Target, the hemin receptor from Burkholderiales: MNAAQISLVRSSFDSVRPIATQAAAMFYDRLFERQPSVAPLFRGNMAQQGERLMAMIGAAVQLLDQPQRLDQTLVELGQRHMGYGVKPEHYDAVGGALLDTLAAGLGPAFTADTRQAWAALYAHVSHTMQAAALVA

Starting nanobody (VHH): EVQLQASGGGLVQPGGSLRLSCAASGITISGYYMSWYRQAPGKQREVVATISPSGLVFYQDSVEGRFTISRDMAKNTVYLQMNSLKPEDTAVYFCNAAGRRNLPLQYWGQGTQVTVSS

Modelled complex:
Amino acid sequence: MNAAQISLVRSSFDSVRPIATQAAAMFYDRLFERQPSVAPLFRGNMAQQGERLMAMIGAAVQLLDQPQRLDQTLVELGQRHMGYGVKPEHYDAVGGALLDTLAAGLGPAFTADTRQAWAALYAHVSHTMQAAALVA
Amino acid sequence: EVQLQASGGGLVQPGGSLRLSCAASGITISGYYMSWYRQAPGKQREVVATISPSGLVFYQDSVEGRFTISRDMAKNTVYLQMNSLKPEDTAVYFCNAAGRRNLPLQYWGQGTQVTVSS
């Protein structure tokens, strides 16, 4: 990701903070609609898993200019999620739910350039975590 | 016409409790993300709690464990039970309804003042 894309992701993520609980509600609602099979993974641990997912996105945003540290974090998360029974289709559903939520929460501020920057970030996150899960 | 009527604010001592109510008309609350926002003087409006159409609840970190969002479908009303109130909870509280699929369907209630002071 280039510097402009990093700036777009960081500024848009900061804009979501004032609506964080609404964004979380929208995210999970869309995630479970896109991939109902993921819902059992969250039933007993909803608050904990919600915190982990949002913390993962926040940590990734914080590390965008430190690619080695970012990848180390994603490898560790990918290996842990393999143990929870997370499957490749779950990563796809998370990406779709994330972009839908950002579009809904940011409205006109979610420009094509901002959407592309988030899609690029999530593609990297998804591929890195899934690759790490395969070698665990 | 959609109306969200917030009530239940007031003056309370630190450690006290209040229950806010948001009576909705013109929409059925089960089809909306129902949220409570607050805005302190000179600060940006921020969401403190949300209940999803499916009943999932989410809280801002600073209020989790102290505030409880709930709803009564028969009365078409959303509640915010506010316990262990602190001076930093002082704000105007707003009820919000956001459509599940359609951004222009966000509706706002008039605010109700909550003041936590000794």
């Amino acid at each position: 990701m280039n510097a402009a894309q990093i700036s777009l992701v960081r500024s848009s993520f900061d804009s979501v903070r004032p609506i964080a609980t609404q964004a979380a509600a929208m995210f999970y609602d869309r995630l479970f609609e896109r991939q109902p099979s993921v819902a059992p993974l969250f039933r007993g641990n909803m608050a904990q898993q919600g915190e982990r997912l949002m913390a993962m996105i926040g940590a990734a945003v914080q590390l965008l200019d430190q690619p080695q540290r970012l990848d180390q974090t994603l490898v560790e998360l990918g290996q842990r999620h393999m143990g929870y029974g997370v499957k490749p289709e779950h990563y796809d559903a998370v990406g779709g739910a994330l972009l839908d939520t950002l579009a809904a929460g940011l409205g006109p501020a979610f420009t094509a350039d901002t959407r592309q920057a988030w899609a690029a970030l999530y593609a990297h996150v998804s591929h890195t975590m899934q690759a790490a899960a395969l070698v665990a | 016409e959609v109306q969200l009527q917030a009530s239940g604010g007031g003056l309370v001592q630190p450690g006290g409790s209040l229950r806010l109510s948001c009576a909705a008309s013109g929409i059925t609350i089960s089809g909306y993300y129902m949220s409570w926002y607050r805005q302190a003087p000179g600060k940006q409006r921020e969401v403190v709690a949300t209940i999803s159409p499916s009943g999932l609840v989410f809280y801002q970190d600073s209020v989790e464990g102290r505030f409880t969002i709930s709803r009564d479908m028969a009365k078409n009303t959303v509640y915010l039970q506010m316990n262990s109130l602190k001076p930093e909870d002082t704000a105007v509280y707003f009820c919000n309804a956001a459509g599940r699929r359609n951004l222009p369907l966000q509706y706002w209630g008039q605010g109700t003042q909550v003041t936590v002071s000794s």

The site was mostly helical, centred on target residues 21 to 33 and flanked by I19, M46 and the stretch around A104 and G105. Numbering is sequential along each chain, not by an antibody scheme. All structures and outcomes here reflect a computational model's view of the interface, not laboratory measurements. Each mutant was built on and compared with the incumbent, the best design so far.

Y33N/F58V replaced two aromatics: Y33 in CDR1 lay against target A25, M26 and D29 and hydrogen-bonded to D29, while F58 in CDR2 covered target T21, A24, A25 and Y28. Computed for this pair: much weaker binding. No reliable pose emerged, perhaps because smaller side chains could not cover the helix.

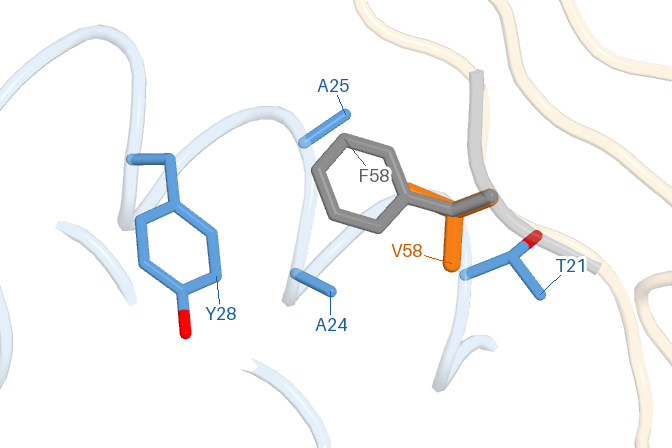
F58V overlaid on the earlier pose near target T21, A24, A25 and Y28, with the old side chain gray, the new orange and target residues blue. The close-ups each come from a single predicted structure, whose polar contacts are dashed; a bond that most other predictions lack is treated as absent in the text.

Y33I/S52L exchanged the same tyrosine along with CDR2's S52, which grazed target A25. The prediction made this a large downgrade, with no dependable placement. Isoleucine could not have kept the bond to target D29, though either substitution may have been responsible.

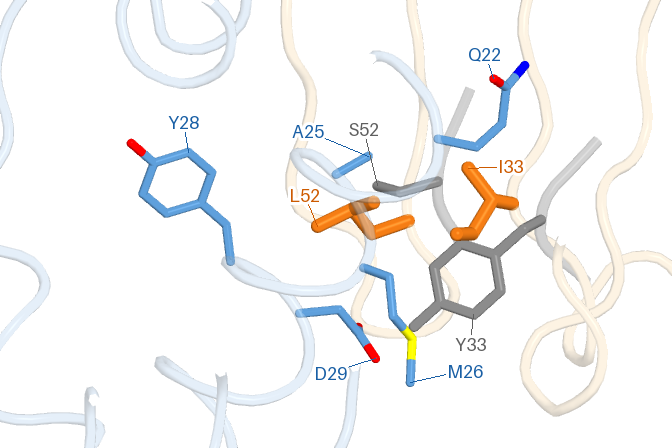
Y33I/S52L with target Q22, A25, M26, Y28 and D29.

P53V changed a CDR2 proline that only brushed target D29. Carrying it, the nanobody was predicted to bind about as well as the incumbent, and it was not kept. The backbones of binder V53 and S54 bonded to target D29, and binder S52 settled against target A25, without evident benefit.

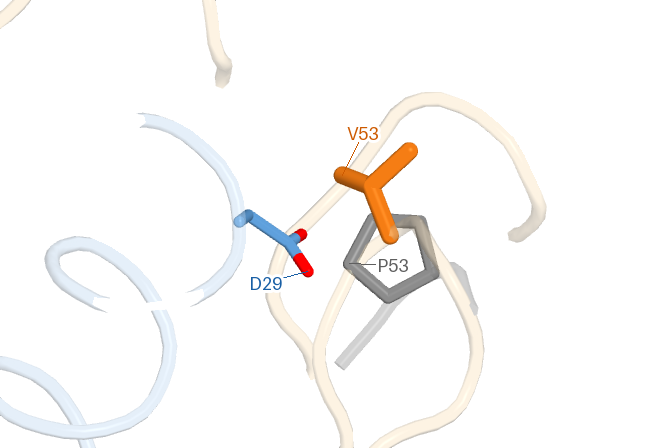
P53V with target D29.

T50N/R101D altered CDR2's T50, which touched target A25 and hydrogen-bonded to T21 and the Q22 backbone, and CDR3's R101, which sat near the like-charged target R30. Computed binding was weaker, and the pose uncertain. Reversing the charge should have eased repulsion, so losing threonine's fit may have been the cost, but neither substitution was tested alone.

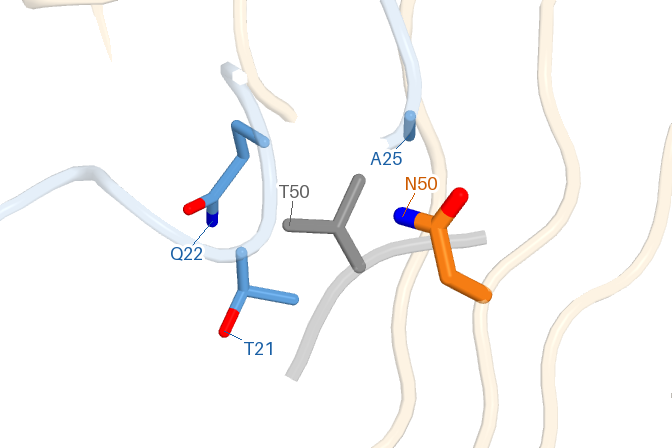
T50N with target T21, Q22 and A25.

S54K/P104L replaced a CDR2 serine that skimmed target D29 and a CDR3 proline with no steady contact. This was a predicted upgrade and became the incumbent. Binder K54 lay against target D29 and E33, and binder L104 against target G105. Binder L56 and L103 gained contacts, while Y33, V47 and T50 lost some. Lysine plausibly suited the acidic patch and leucine added nonpolar surface, but their shares could not be separated.

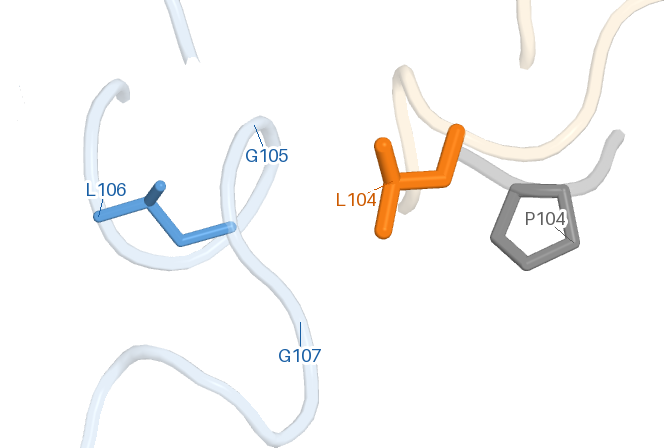
P104L, with the old binder overlaid on the new pose, near target G105, L106 and G107.

R100A/L103P changed two CDR3 residues. R100 grazed target M26 and R30, while L103 nestled among target I19, Q22, A23, M26, A104 and G105, bonding backbone to backbone with A104. The mutant was expected to bind far more weakly than the incumbent and could not be placed confidently. Proline lacks an amide hydrogen and constrains the backbone, which may have disrupted that pairing.

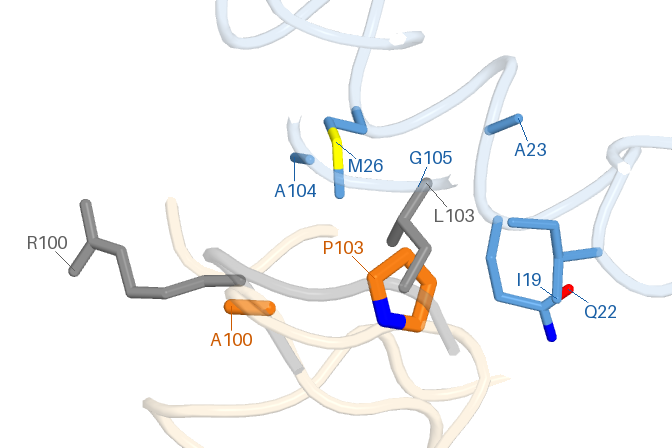
R100A/L103P with target I19, Q22, A23, M26, A104 and G105.

S52A removed a hydroxyl that by then hydrogen-bonded to target D29. Computed for S52A: weaker binding. Alanine hardly reached D29, binder L56 lost contact with it, and binder Q106 lost a bond to target Q22. The hydroxyl probably helped hold CDR2 against the helix.

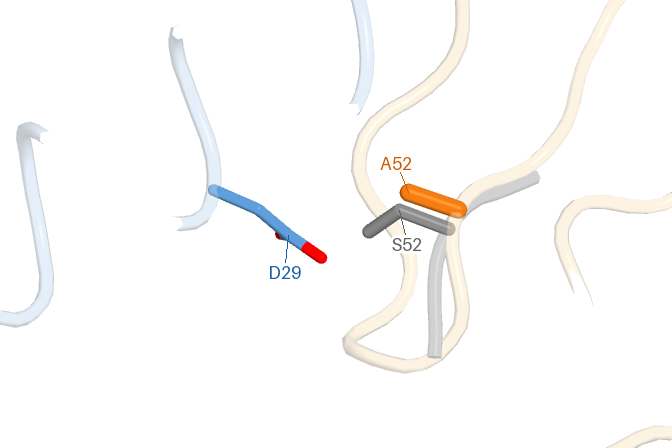
S52A with target D29.

L56R/F58L replaced CDR2's L56, which rested on target Y28, D29 and F32, and F58, then on target A25, Y28 and M46. The pair was modelled as roughly neutral and was not carried forward. R56 kept target Y28 and F32 and formed a salt bridge with D29, while L58 shifted to target T21, A24 and A25. Binder S35 and Y37 gained contact with target Q22 as L103 lost some packing. Gains and losses may have cancelled.

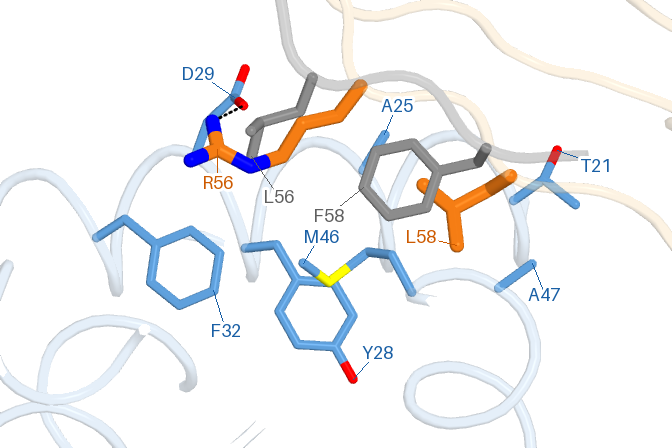
L56R/F58L with target T21, A25, Y28, D29, F32, M46 and A47.

Y33K/S52Y swapped two side chains that hydrogen-bonded to target D29. Carrying both, the nanobody was predicted to be a far weaker binder, with no trustworthy pose. Lysine's charge may have been a poor exchange for the ring, or the new tyrosine may have crowded the helix.

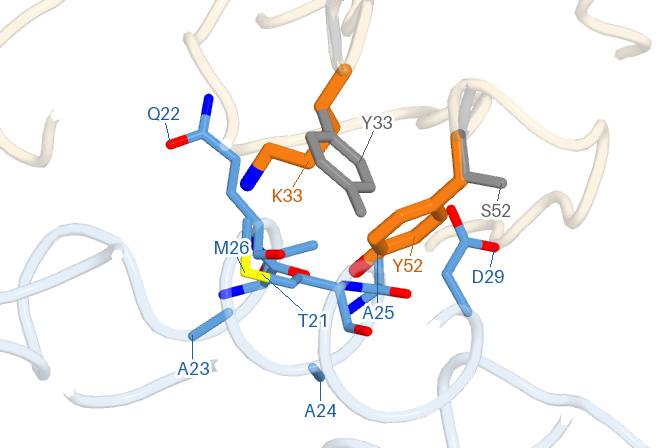
Y33K/S52Y overlaid on the earlier pose near target T21 through M26 and D29.

L103M changed only the CDR3 leucine lodged between target I19, M26 and A104. Computed binding fell sharply. Methionine kept the backbone bond and most neighbours, losing target I19, while binder S35 gained a bond to target Q22. These small shifts did not explain so large a drop, though leucine's branched shape may have mattered.

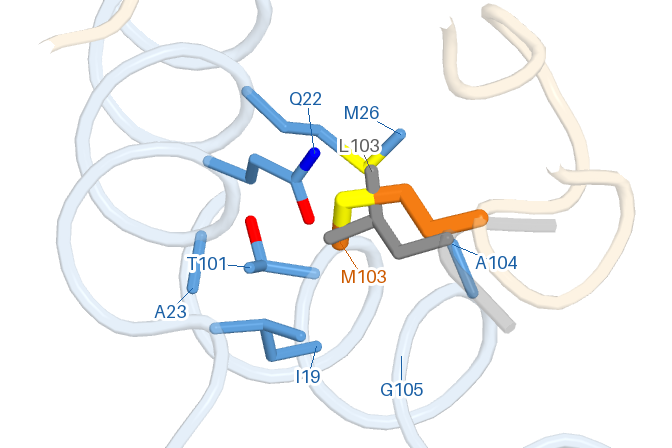
L103M with target I19, Q22, A23, M26, T101, A104 and G105.

Y33L/F58L put leucines in place of both rings flanking target A25. It amounted to a large predicted downgrade, without a settled pose. Since F58L had been tolerated alongside L56R, losing binder Y33 was the likelier cause.

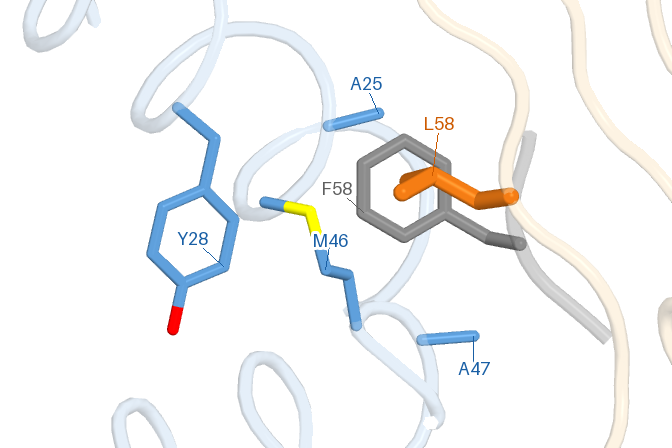
F58L with target A25, Y28, M46 and A47.

Y33K/K54Y replaced the tyrosine bonded to target D29 and the lysine beside target D29 and E33. This mutant was expected to bind much more weakly than the incumbent, and its placement was unresolved. Every mutant lacking binder Y33 had fared similarly, suggesting a need for its ring and hydroxyl, although it was never changed alone.

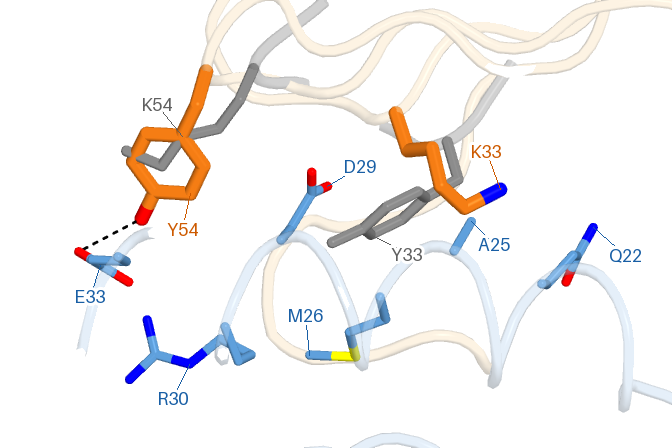
Y33K/K54Y with target Q22, A25, M26, D29, R30 and E33.

F58H exchanged the ring lying on target A25, Y28 and M46 for a smaller, polar one. Computed for F58H: much weaker binding. Histidine retained only target A25, and binder Q106 lost its bond to target Q22. The patch seemed to call for nonpolar surface more than for just any ring.

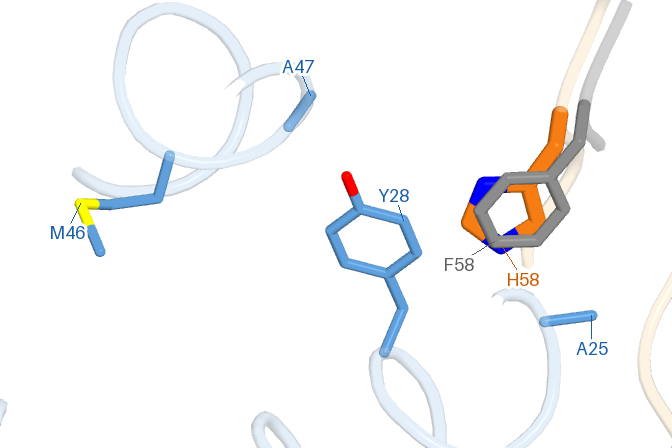
F58H with target A25, Y28, M46 and A47.

K54S/F58D reverted the lysine near target D29 and E33 and put a charge in place of that same phenylalanine. The prediction was a downgrade. S54 hydrogen-bonded to target D29, while D58 touched only target A47. A carboxylate probably suited the nonpolar patch poorly, though the contacts did not explain why this pair cost less than F58H.

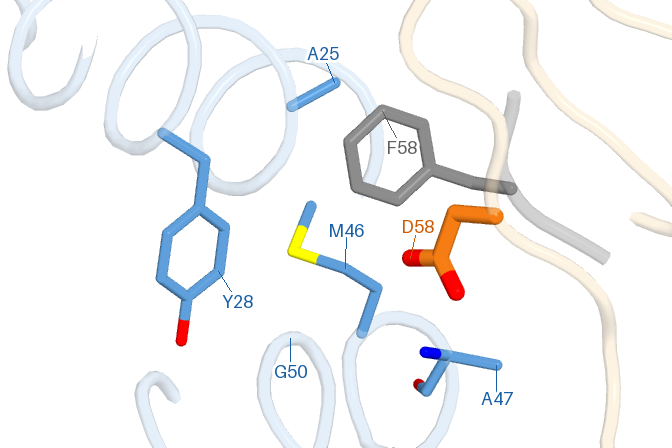
F58D with target A25, Y28, M46, A47 and G50.

P53V was tried again, now on the S54K/P104L incumbent, where the proline still only brushed target D29. Carrying it, the nanobody was predicted to bind more strongly and became the incumbent. The V53 backbone bonded to target D29, binder Y33 regained packing there, and binder L104 reached target I19, while binder L56 and Q106 gave up contact with target D29 and Q22 respectively. Valine supplied an amide hydrogen that proline lacked, but a backbone bond had also formed in the earlier, neutral attempt, so the benefit probably depended on the background.

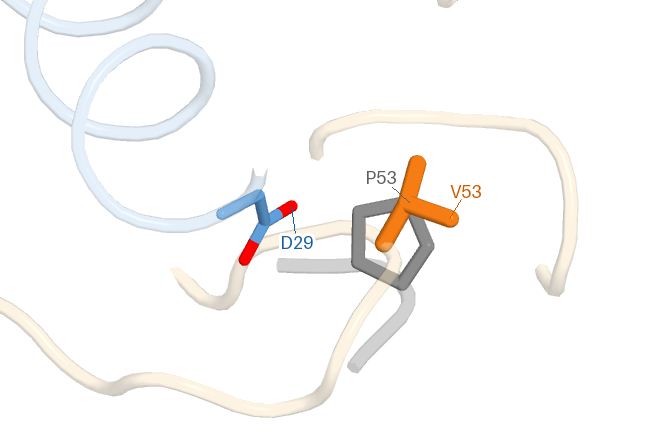
P53V with target D29.

The best design carried P53V/S54K/P104L and was predicted to bind far better than the start, with moderate confidence in its interface.

Final sequence: EVQLQASGGGLVQPGGSLRLSCAASGITISGYYMSWYRQAPGKQREVVATISVKGLVFYQDSVEGRFTISRDMAKNTVYLQMNSLKPEDTAVYFCNAAGRRNLLLQYWGQGTQVTVSS

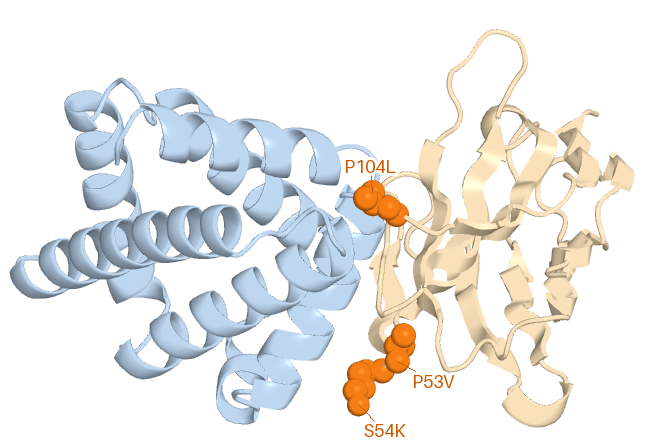
The final complex, with the target pale blue, the binder pale orange and side chains differing from the start as orange spheres.

The predictions favored a binder that surrounded target D29 with hydrogen bonds, from the hydroxyls of Y33 and S52 and the backbone at 53 and 54, where valine and lysine did best in combination with L104. They also favored nonpolar cover on either side: phenylalanine at binder position 58 over target A25, Y28 and M46 (leucine was tolerated with R56), and leucines at binder positions 103 and 104 near target I19 and G105. They argued against polar or charged residues at 58, methionine at 103 and removing the S52 hydroxyl, and, on the evidence of paired substitutions only, against proline at 103 or replacing Y33.